# Redesigning a minibinder for a putative gamma-glutamylcyclotransferase

The target was a putative gamma-glutamylcyclotransferase from Mortierellaceae.

Target sequence: MTDPHPCFFYGSLMSTRVLNSVTRPGPEANLYTVPAAIRGYVRYSYHNEPYPGMIATKEEGCIVEGLLVFGHSLMDRFRLDQFEGSEYTREILSVKVLAPVPGDFNVMNGKKPLAAGDVIQSYVYVFTGPHAHLDQSRPWDYEAFKRDHLELWMSTSSDFV

Starting minibinder: MDLKNITEEQLLDLFSDFLKGGATEEHKNFMLKIIKERGFSSDLSDLVIEAYEKYVKKQAAAQ

Co-folded model of the target and the binder:
């Protein structure tokens, strides 16, 4: 397997339930997750949908917190690409880890351990669809998503049914 | 692209393009043929079949 970058999730895929429904990890999966953050982006709610889009901003001090996952395969990446669809583009961006990462999971960087505050390259699904589809008056709230929308969305969306 | 030397990554990217542009059963069968000819894992064949079936189901629901 090619040694892919880790992936940074800032939206619905921060839910282990959603992520596992997409990638369907087998018993051989060896994944490691840490909190992480990306600078220079903002996360807005998608109009009339429970998930967000993240776009670049020149506004200073903008940070989006999320989860960085190491250990996905090419097949996992393909499944993630299909789930994200045409309005999101997988880009390689710098993210800061907010907790230590054991070296064994940092394959892309010579298996060097990472300390909190270290910056690495990651796959990120940036929203590249029409900005009118995002409600830029409404920042996206993960805890509200989990509480109010997750169950209904997973039970009704064609992505899961 | 040189199909005799295509990598798993390149092949999956090609399949993604088929799905974006309107995948057909002929596209699925082409992918499966290349996977077999290149000696890639049957897990990759299973992924292609699964993704195509999901695509077809999604297209039917959109009508």
């Amino acid at each position: 397997m090619t040694d892919p970058h880790p992936c940074f999730f800032y939206g619905s895929l921060m839910s282990t339930r959603v992520l596992n429904s997409v990638t369907r990890p087998g018993p051989e999966a060896n994944l490691y997750t840490v909190p992480a953050a990306i600078r220079g982006y903002v996360r807005y709610s998608y109009h009339n949908e429970p998930y967000p889009g993240m776009i670049a901003t020149k506004e200073e001090g903008c940070i989006v917190e999320g989860l960085l996952v190491f250990g996905h395969s090419l097949m996992d990446r393909f499944r993630l690409d299909q789930f994200e669809g045409s309005e999101y583009t997988r880009e390689i961006l710098s993210v800061k880890v907010l907790a230590p990462v054991p070296g064994d999971f940092n394959v892309m960087n010579g298996k060097k351990p990472l300390a909190a505050g270290d910056v690495i390259q990651s796959y990120v699904y940036v929203f590249t669809g029409p900005h009118a589809h995002l409600d830029q008056s409404r920042p996206w709230d993960y805890e509200a998503f989990k509480r109010d929308h997750l169950e209904l969305w997973m039970s009704t969306s064609s992505d899961f049914v | 692209m040189d199909l005799k030397n295509i990598t798993e990554e390149q092949l999956l990217d090609l399949f993604s393009d088929f799905l974006k542009g309107g995948a057909t059963e002929e596209h699925k069968n082409f992918m499966l043929k290349i996977i077999k000819e290149r000696g890639f894992s049957s897990d990759l064949s299973d992924l292609v079949i699964e993704a195509y079936e999901k695509y077809v189901k999604k297209q039917a629901a959109a009508q």

All structures and binding changes here were predicted by computer, and none was measured.

## 1. F15M

F15, in the binder's first helix, rested against the target's F78. With methionine engineered in, the binder was predicted to be a much tighter partner. M15 still met F78, although the binder's K54 lost its hydrogen bond to the backbone of target D159. A flexible, unbranched side chain may have fitted beside F78 more easily than a rigid ring. This mutant became the parent.

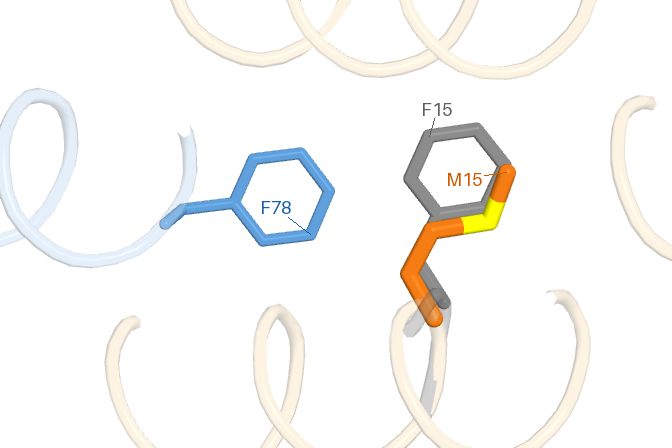
F15M beside target F78, with the old side chain gray, the new one orange and target residues blue. Each close-up shows one of several predicted models, with close polar atoms joined by dashes; some don't hold up in repeat predictions, and the text doesn't count them.

## 2. S16Q/L44A

The binder's S16 hydrogen-bonded to target Q82, while L44, in the third helix, touched target M75. The binding outlook for this pair was strongly negative, and no reliable bound structure emerged. Glutamine may have fitted poorly, or alanine may have removed useful hydrophobic contact, but the effects could not be separated.

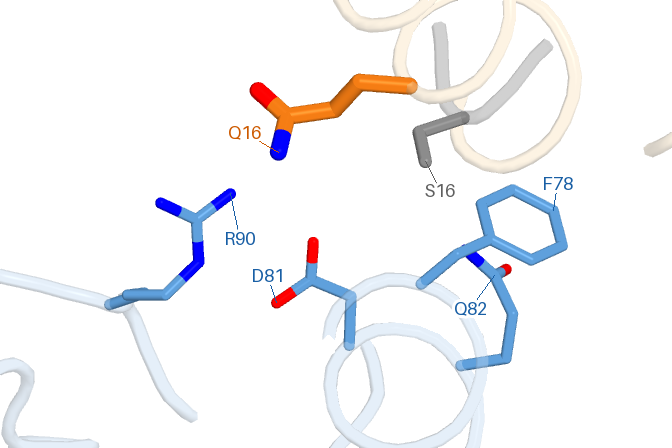
S16Q, overlaid on the parent's pose, with target F78, D81, Q82 and R90.

## 3. E9Y/L47Y

E9, in the first helix, touched target L74 and formed a salt bridge with R77. L47, in the third, lay against target M75, F78 and R79. Together, the tyrosines greatly weakened the predicted interaction and left the binder's placement uncertain. Lost charge, added bulk or both could have been responsible.

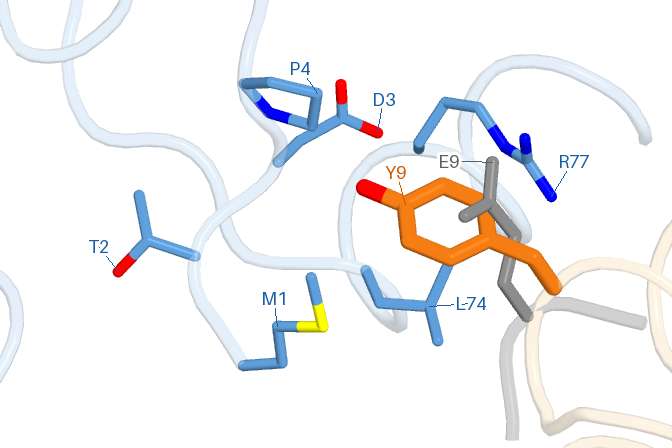
E9Y with target M1, T2, D3, P4, L74 and R77.

## 4. L47F

Here only L47 changed, at its seat against target M75, F78 and R79. Phenylalanine badly hurt predicted binding, and the model could not settle on a complex. Since both residues are hydrophobic, size or shape was the likelier problem.

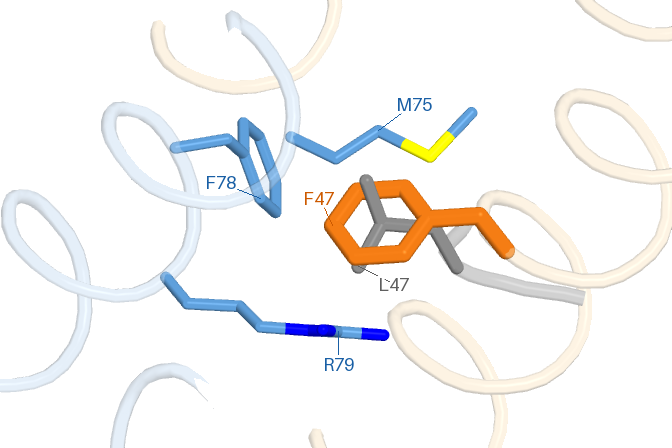
L47F with target M75, F78 and R79.

## 5. K57I/K58H

Near the end of the third helix, K57 had no consistent target contact, while K58 formed a salt bridge with target D159. Relative to the parent, the mutant was expected to bind worse. I57 found no steady partner, and H58 only grazed target S158. Histidine is mostly uncharged at neutral pH, so the missing salt bridge was a plausible cause, though neither replacement was isolated.

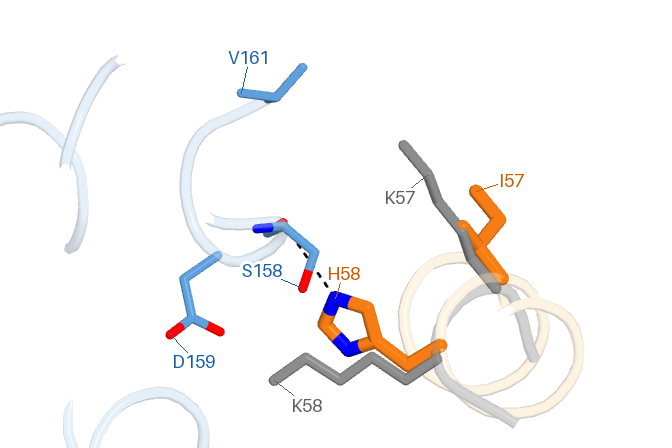
K57I and K58H with target S158, D159 and V161.

## 6. E9L

The binder's E9 combined contact with target L74 and R77 with a salt bridge to that arginine. With leucine in its place, the parent remained by far the better predicted binder. L9 reached L74 but no longer engaged R77, suggesting that hydrophobic contact could not substitute for the charge pair.

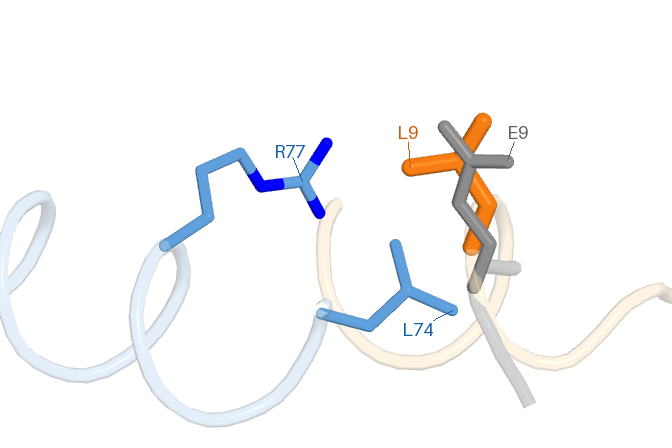
E9L with target L74 and R77.

## 7. L12F

L12, in the first helix, nestled against target L74 and F78. Building in phenylalanine made a looser partner in the model. F12 kept those neighbors and added M75, and the binder's L19 gained contact with F78. However, binder S16 switched from target Q82 to D81, and binder D43 left M75. The ring may have nudged the interface into a poorer fit.

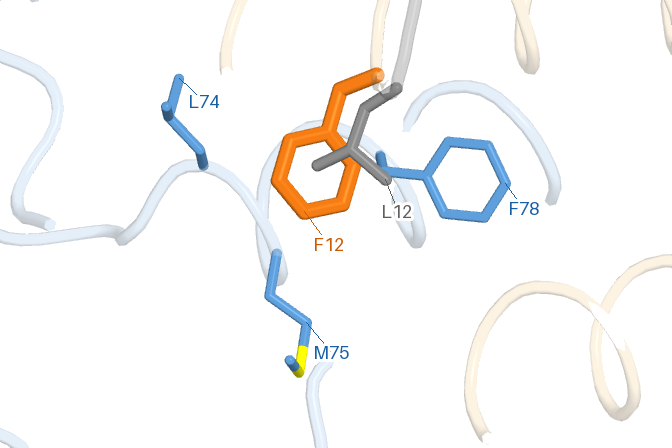
L12F with target L74, M75 and F78.

## 8. K57Y

This replacement changed only the binder's K57, which had no lasting hold on the target. The computed outlook for tyrosine was negative. Y57 did reach target V161, and the contacts did not explain the decline.

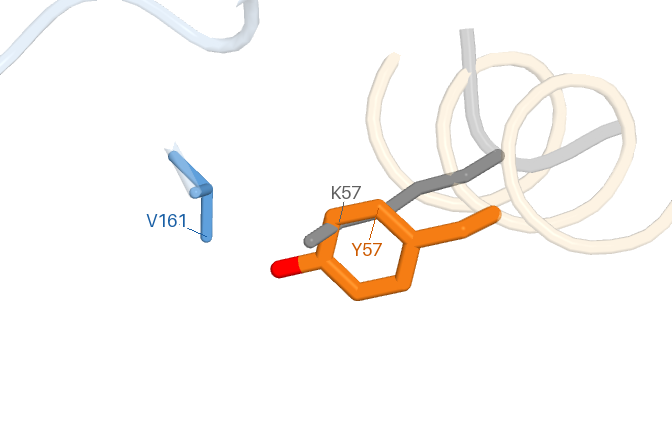
K57Y with target V161.

## 9. M15W

The parent's M15 sat against target F78. Tryptophan sharply weakened the modelled interaction. W15 still touched F78, but binder K58 lost its salt bridge with target D159. An unfavorable approach between binder D13 and target D81 also disappeared, without rescuing the result. As with the original phenylalanine, a bulky ring seemed to suit this spot less well than methionine.

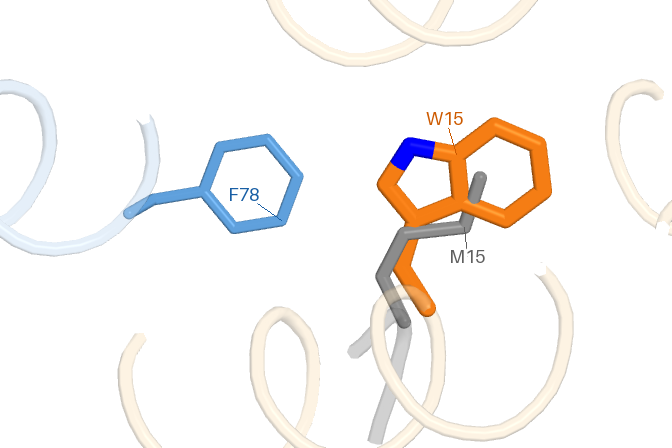
M15W with target F78.

## 10. M31A

M31 belonged to the binder's second helix and made no regular contact with the target. Trimming it to alanine helped predicted binding. A31 also stayed clear, but binder S16 gained a hydrogen bond to target D81, and binder K20 reached target S86 and hydrogen-bonded to the backbone of Y88. Binder E50 lost its salt bridge with target R79. The effect was presumably indirect, perhaps through a shift in how the binder's helices fitted together. This became the new parent.

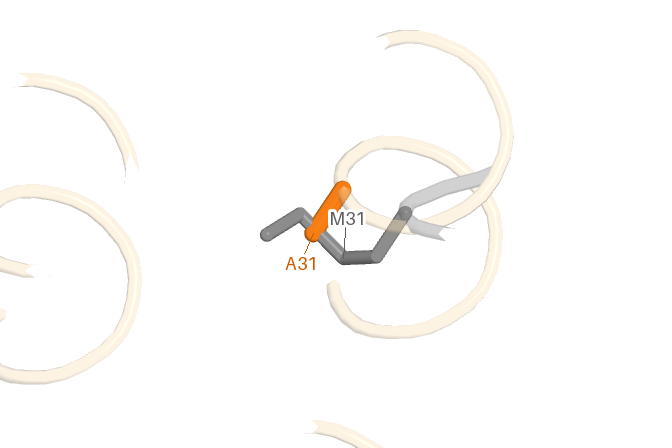
M31A, with no target residue near enough to be drawn.

## 11. M15F

This mutant restored the original phenylalanine where M15 met target F78. Against the new parent, it was predicted to bind far worse. F15 kept the F78 contact and binder E50 regained target R79, but the recent gains at binder S16 and K20 vanished. Methionine's advantage thus held with or without M31A, plausibly because it let the first helix settle better.

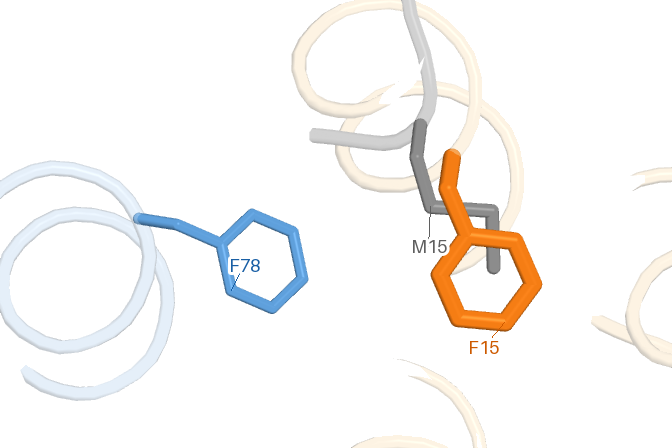
M15F with target F78.

## 12. S16E/L19V

In the first helix, S16 hydrogen-bonded to target D81 and Q82, and L19 leaned on Q82. Once both replacements were made, the parent was easily the stronger binder in the calculation. E16 touched F78 and D81 without serine's hydrogen bonds, while V19 stayed by Q82. Binder K20 lost its bond to target Y88, though binder E50 recovered R79. Repulsion between E16 and D81 was one possible cause, and valine's shorter reach and poor helix propensity another.

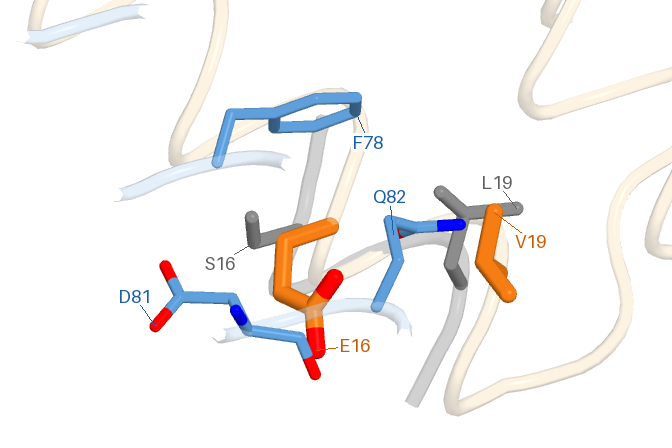
S16E and L19V with target F78, D81 and Q82.

## 13. L47K

The binder's L47 occupied the largely nonpolar patch made by target M75, F78 and the stem of R79. Lysine there was predicted to give a much looser partner, with no dependable binding geometry. A positive charge amid hydrophobic groups and beside an arginine was probably costly.

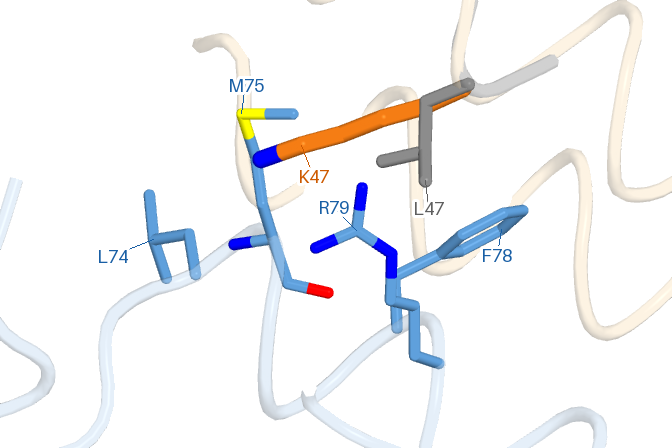
L47K, superimposed on the parent's pose, with target L74, M75, F78 and R79.

## 14. L47Y

Tyrosine now replaced L47 on its own, facing target M75, F78 and R79. The predicted outlook was decidedly negative. Y47 retained those neighbors, and binder E50 regained its bridge to R79, while target M75 traded contact with binder D43 for L12. Taken with phenylalanine and lysine, this suggested a site that favored a compact, nonpolar side chain.

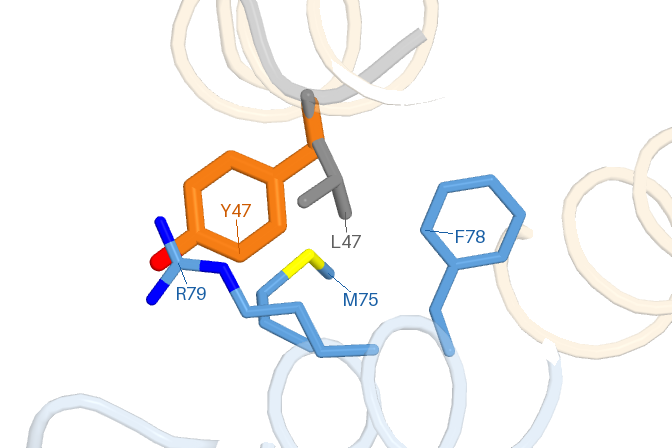
L47Y with target M75, F78 and R79.

## 15. D13E

D13, in the first helix, formed salt bridges with target R77 and R90 while lying near the like-charged D81. Lengthening it to glutamate weakened the computed interaction. E13 kept the same charged neighbors, but binder S16 lost its hydrogen bond to D81. The extra methylene may have disturbed this polar cluster.

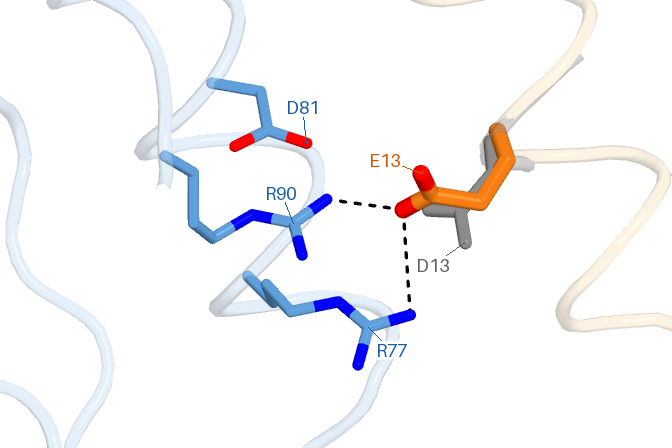
D13E with target R77, D81 and R90.

## 16. D43N

D43, in the third helix, bordered target M75. Swapping its acid for an amide hurt binding in the model. N43 still touched M75, so the contacts offered no explanation.

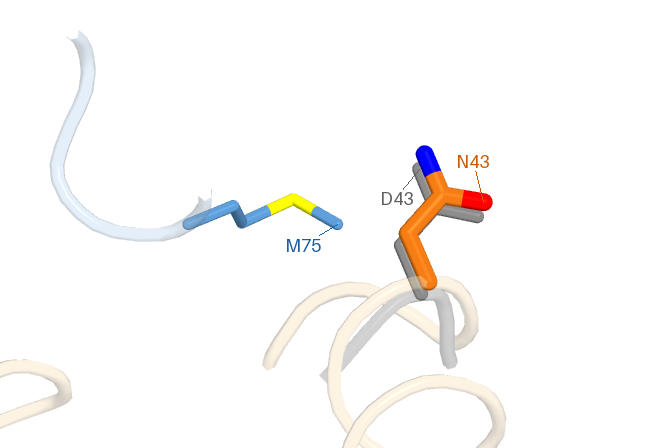
D43N with target M75.

## 17. S16K/K20F

The binder's S16 hydrogen-bonded to target D81 and Q82, while K20 touched target S86 and bonded to the Y88 backbone. Compared with the parent, this mutant was expected to bind better. The old hydrogen bonds were gone, but K16 formed a salt bridge with D81, despite the nearby positive R90, and F20 lay across the target's loop at G85 and S86.

Elsewhere, binder E50 regained target R79, the A51 backbone hydrogen-bonded to target Q82, and K57 bonded to the backbone of target V161. Binder D13 lost its bridge to R90. Charge pairing and a flat ring over small loop residues could each have helped, but neither was tested alone. Both replacements were carried forward.

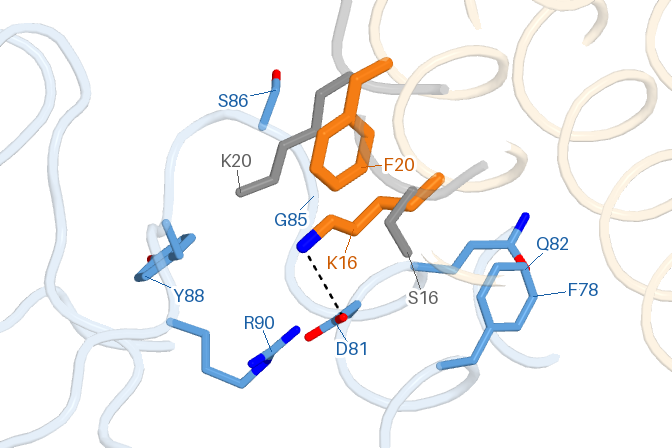
S16K and K20F with target F78, D81, Q82, G85, S86, Y88 and R90.

## 18. L19T

The binder's L19 now touched both F78 and Q82 on the target. With threonine substituted, the parent was predicted to remain much the better binder. T19 hydrogen-bonded to Q82 but no longer reached F78, and binder A51 lost its backbone bond to Q82. The new polar contact apparently could not repay the lost hydrophobic one.

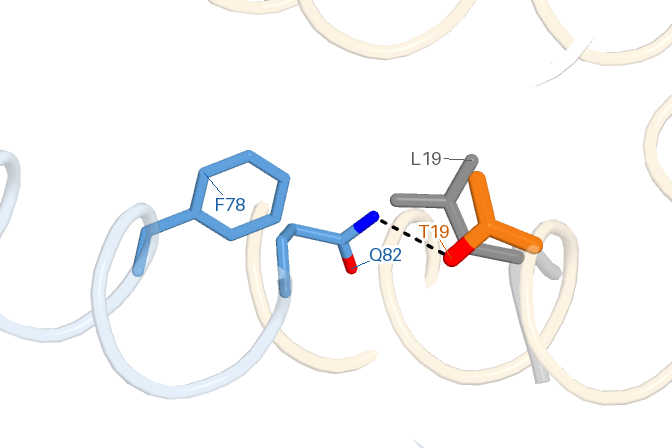
L19T with target F78 and Q82.

## What the predictions favored

The best design was mutant 17, carrying F15M/S16K/K20F/M31A. It had a confidently modelled interface and was predicted to bind far better than the starting design.

Final sequence: MDLKNITEEQLLDLMKDFLFGGATEEHKNFALKIIKERGFSSDLSDLVIEAYEKYVKKQAAAQ

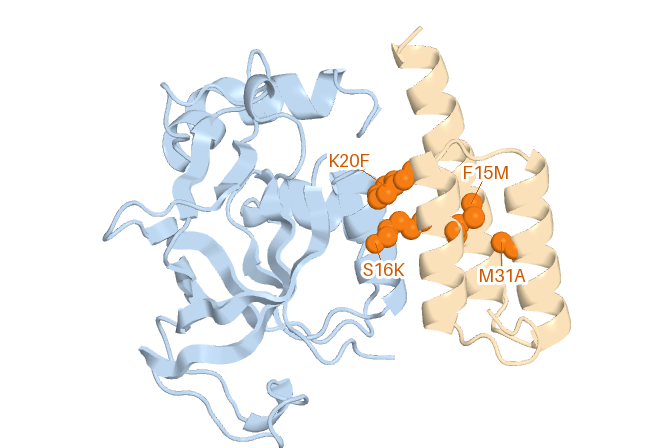
The final complex, with the target pale blue, the binder pale orange and the changed side chains as orange spheres.

The predictions favored aliphatic side chains around the target helix bearing L74, M75 and F78: leucine at binder positions 12, 19 and 47, and methionine at 15. The small A51 also sat against F78.

Around that core, they favored complementary charges, with binder E9 and D13 facing target R77. The best design also paired binder E50 with target R24 and R79, and binder K58 with target D159. K16 beside target D81 and F20 over the G85–S86 loop were supported only as a pair. Away from the interface, alanine was preferred to methionine at binder position 31.

The binder replacements to avoid, by these predictions, were aromatic rings at 12, 15 and 47, lysine at 47, threonine at 19 and loss of the acid at 9. D13E, D43N and K57Y carried smaller penalties, showing that a conservative swap or an added contact did not guarantee better predicted binding.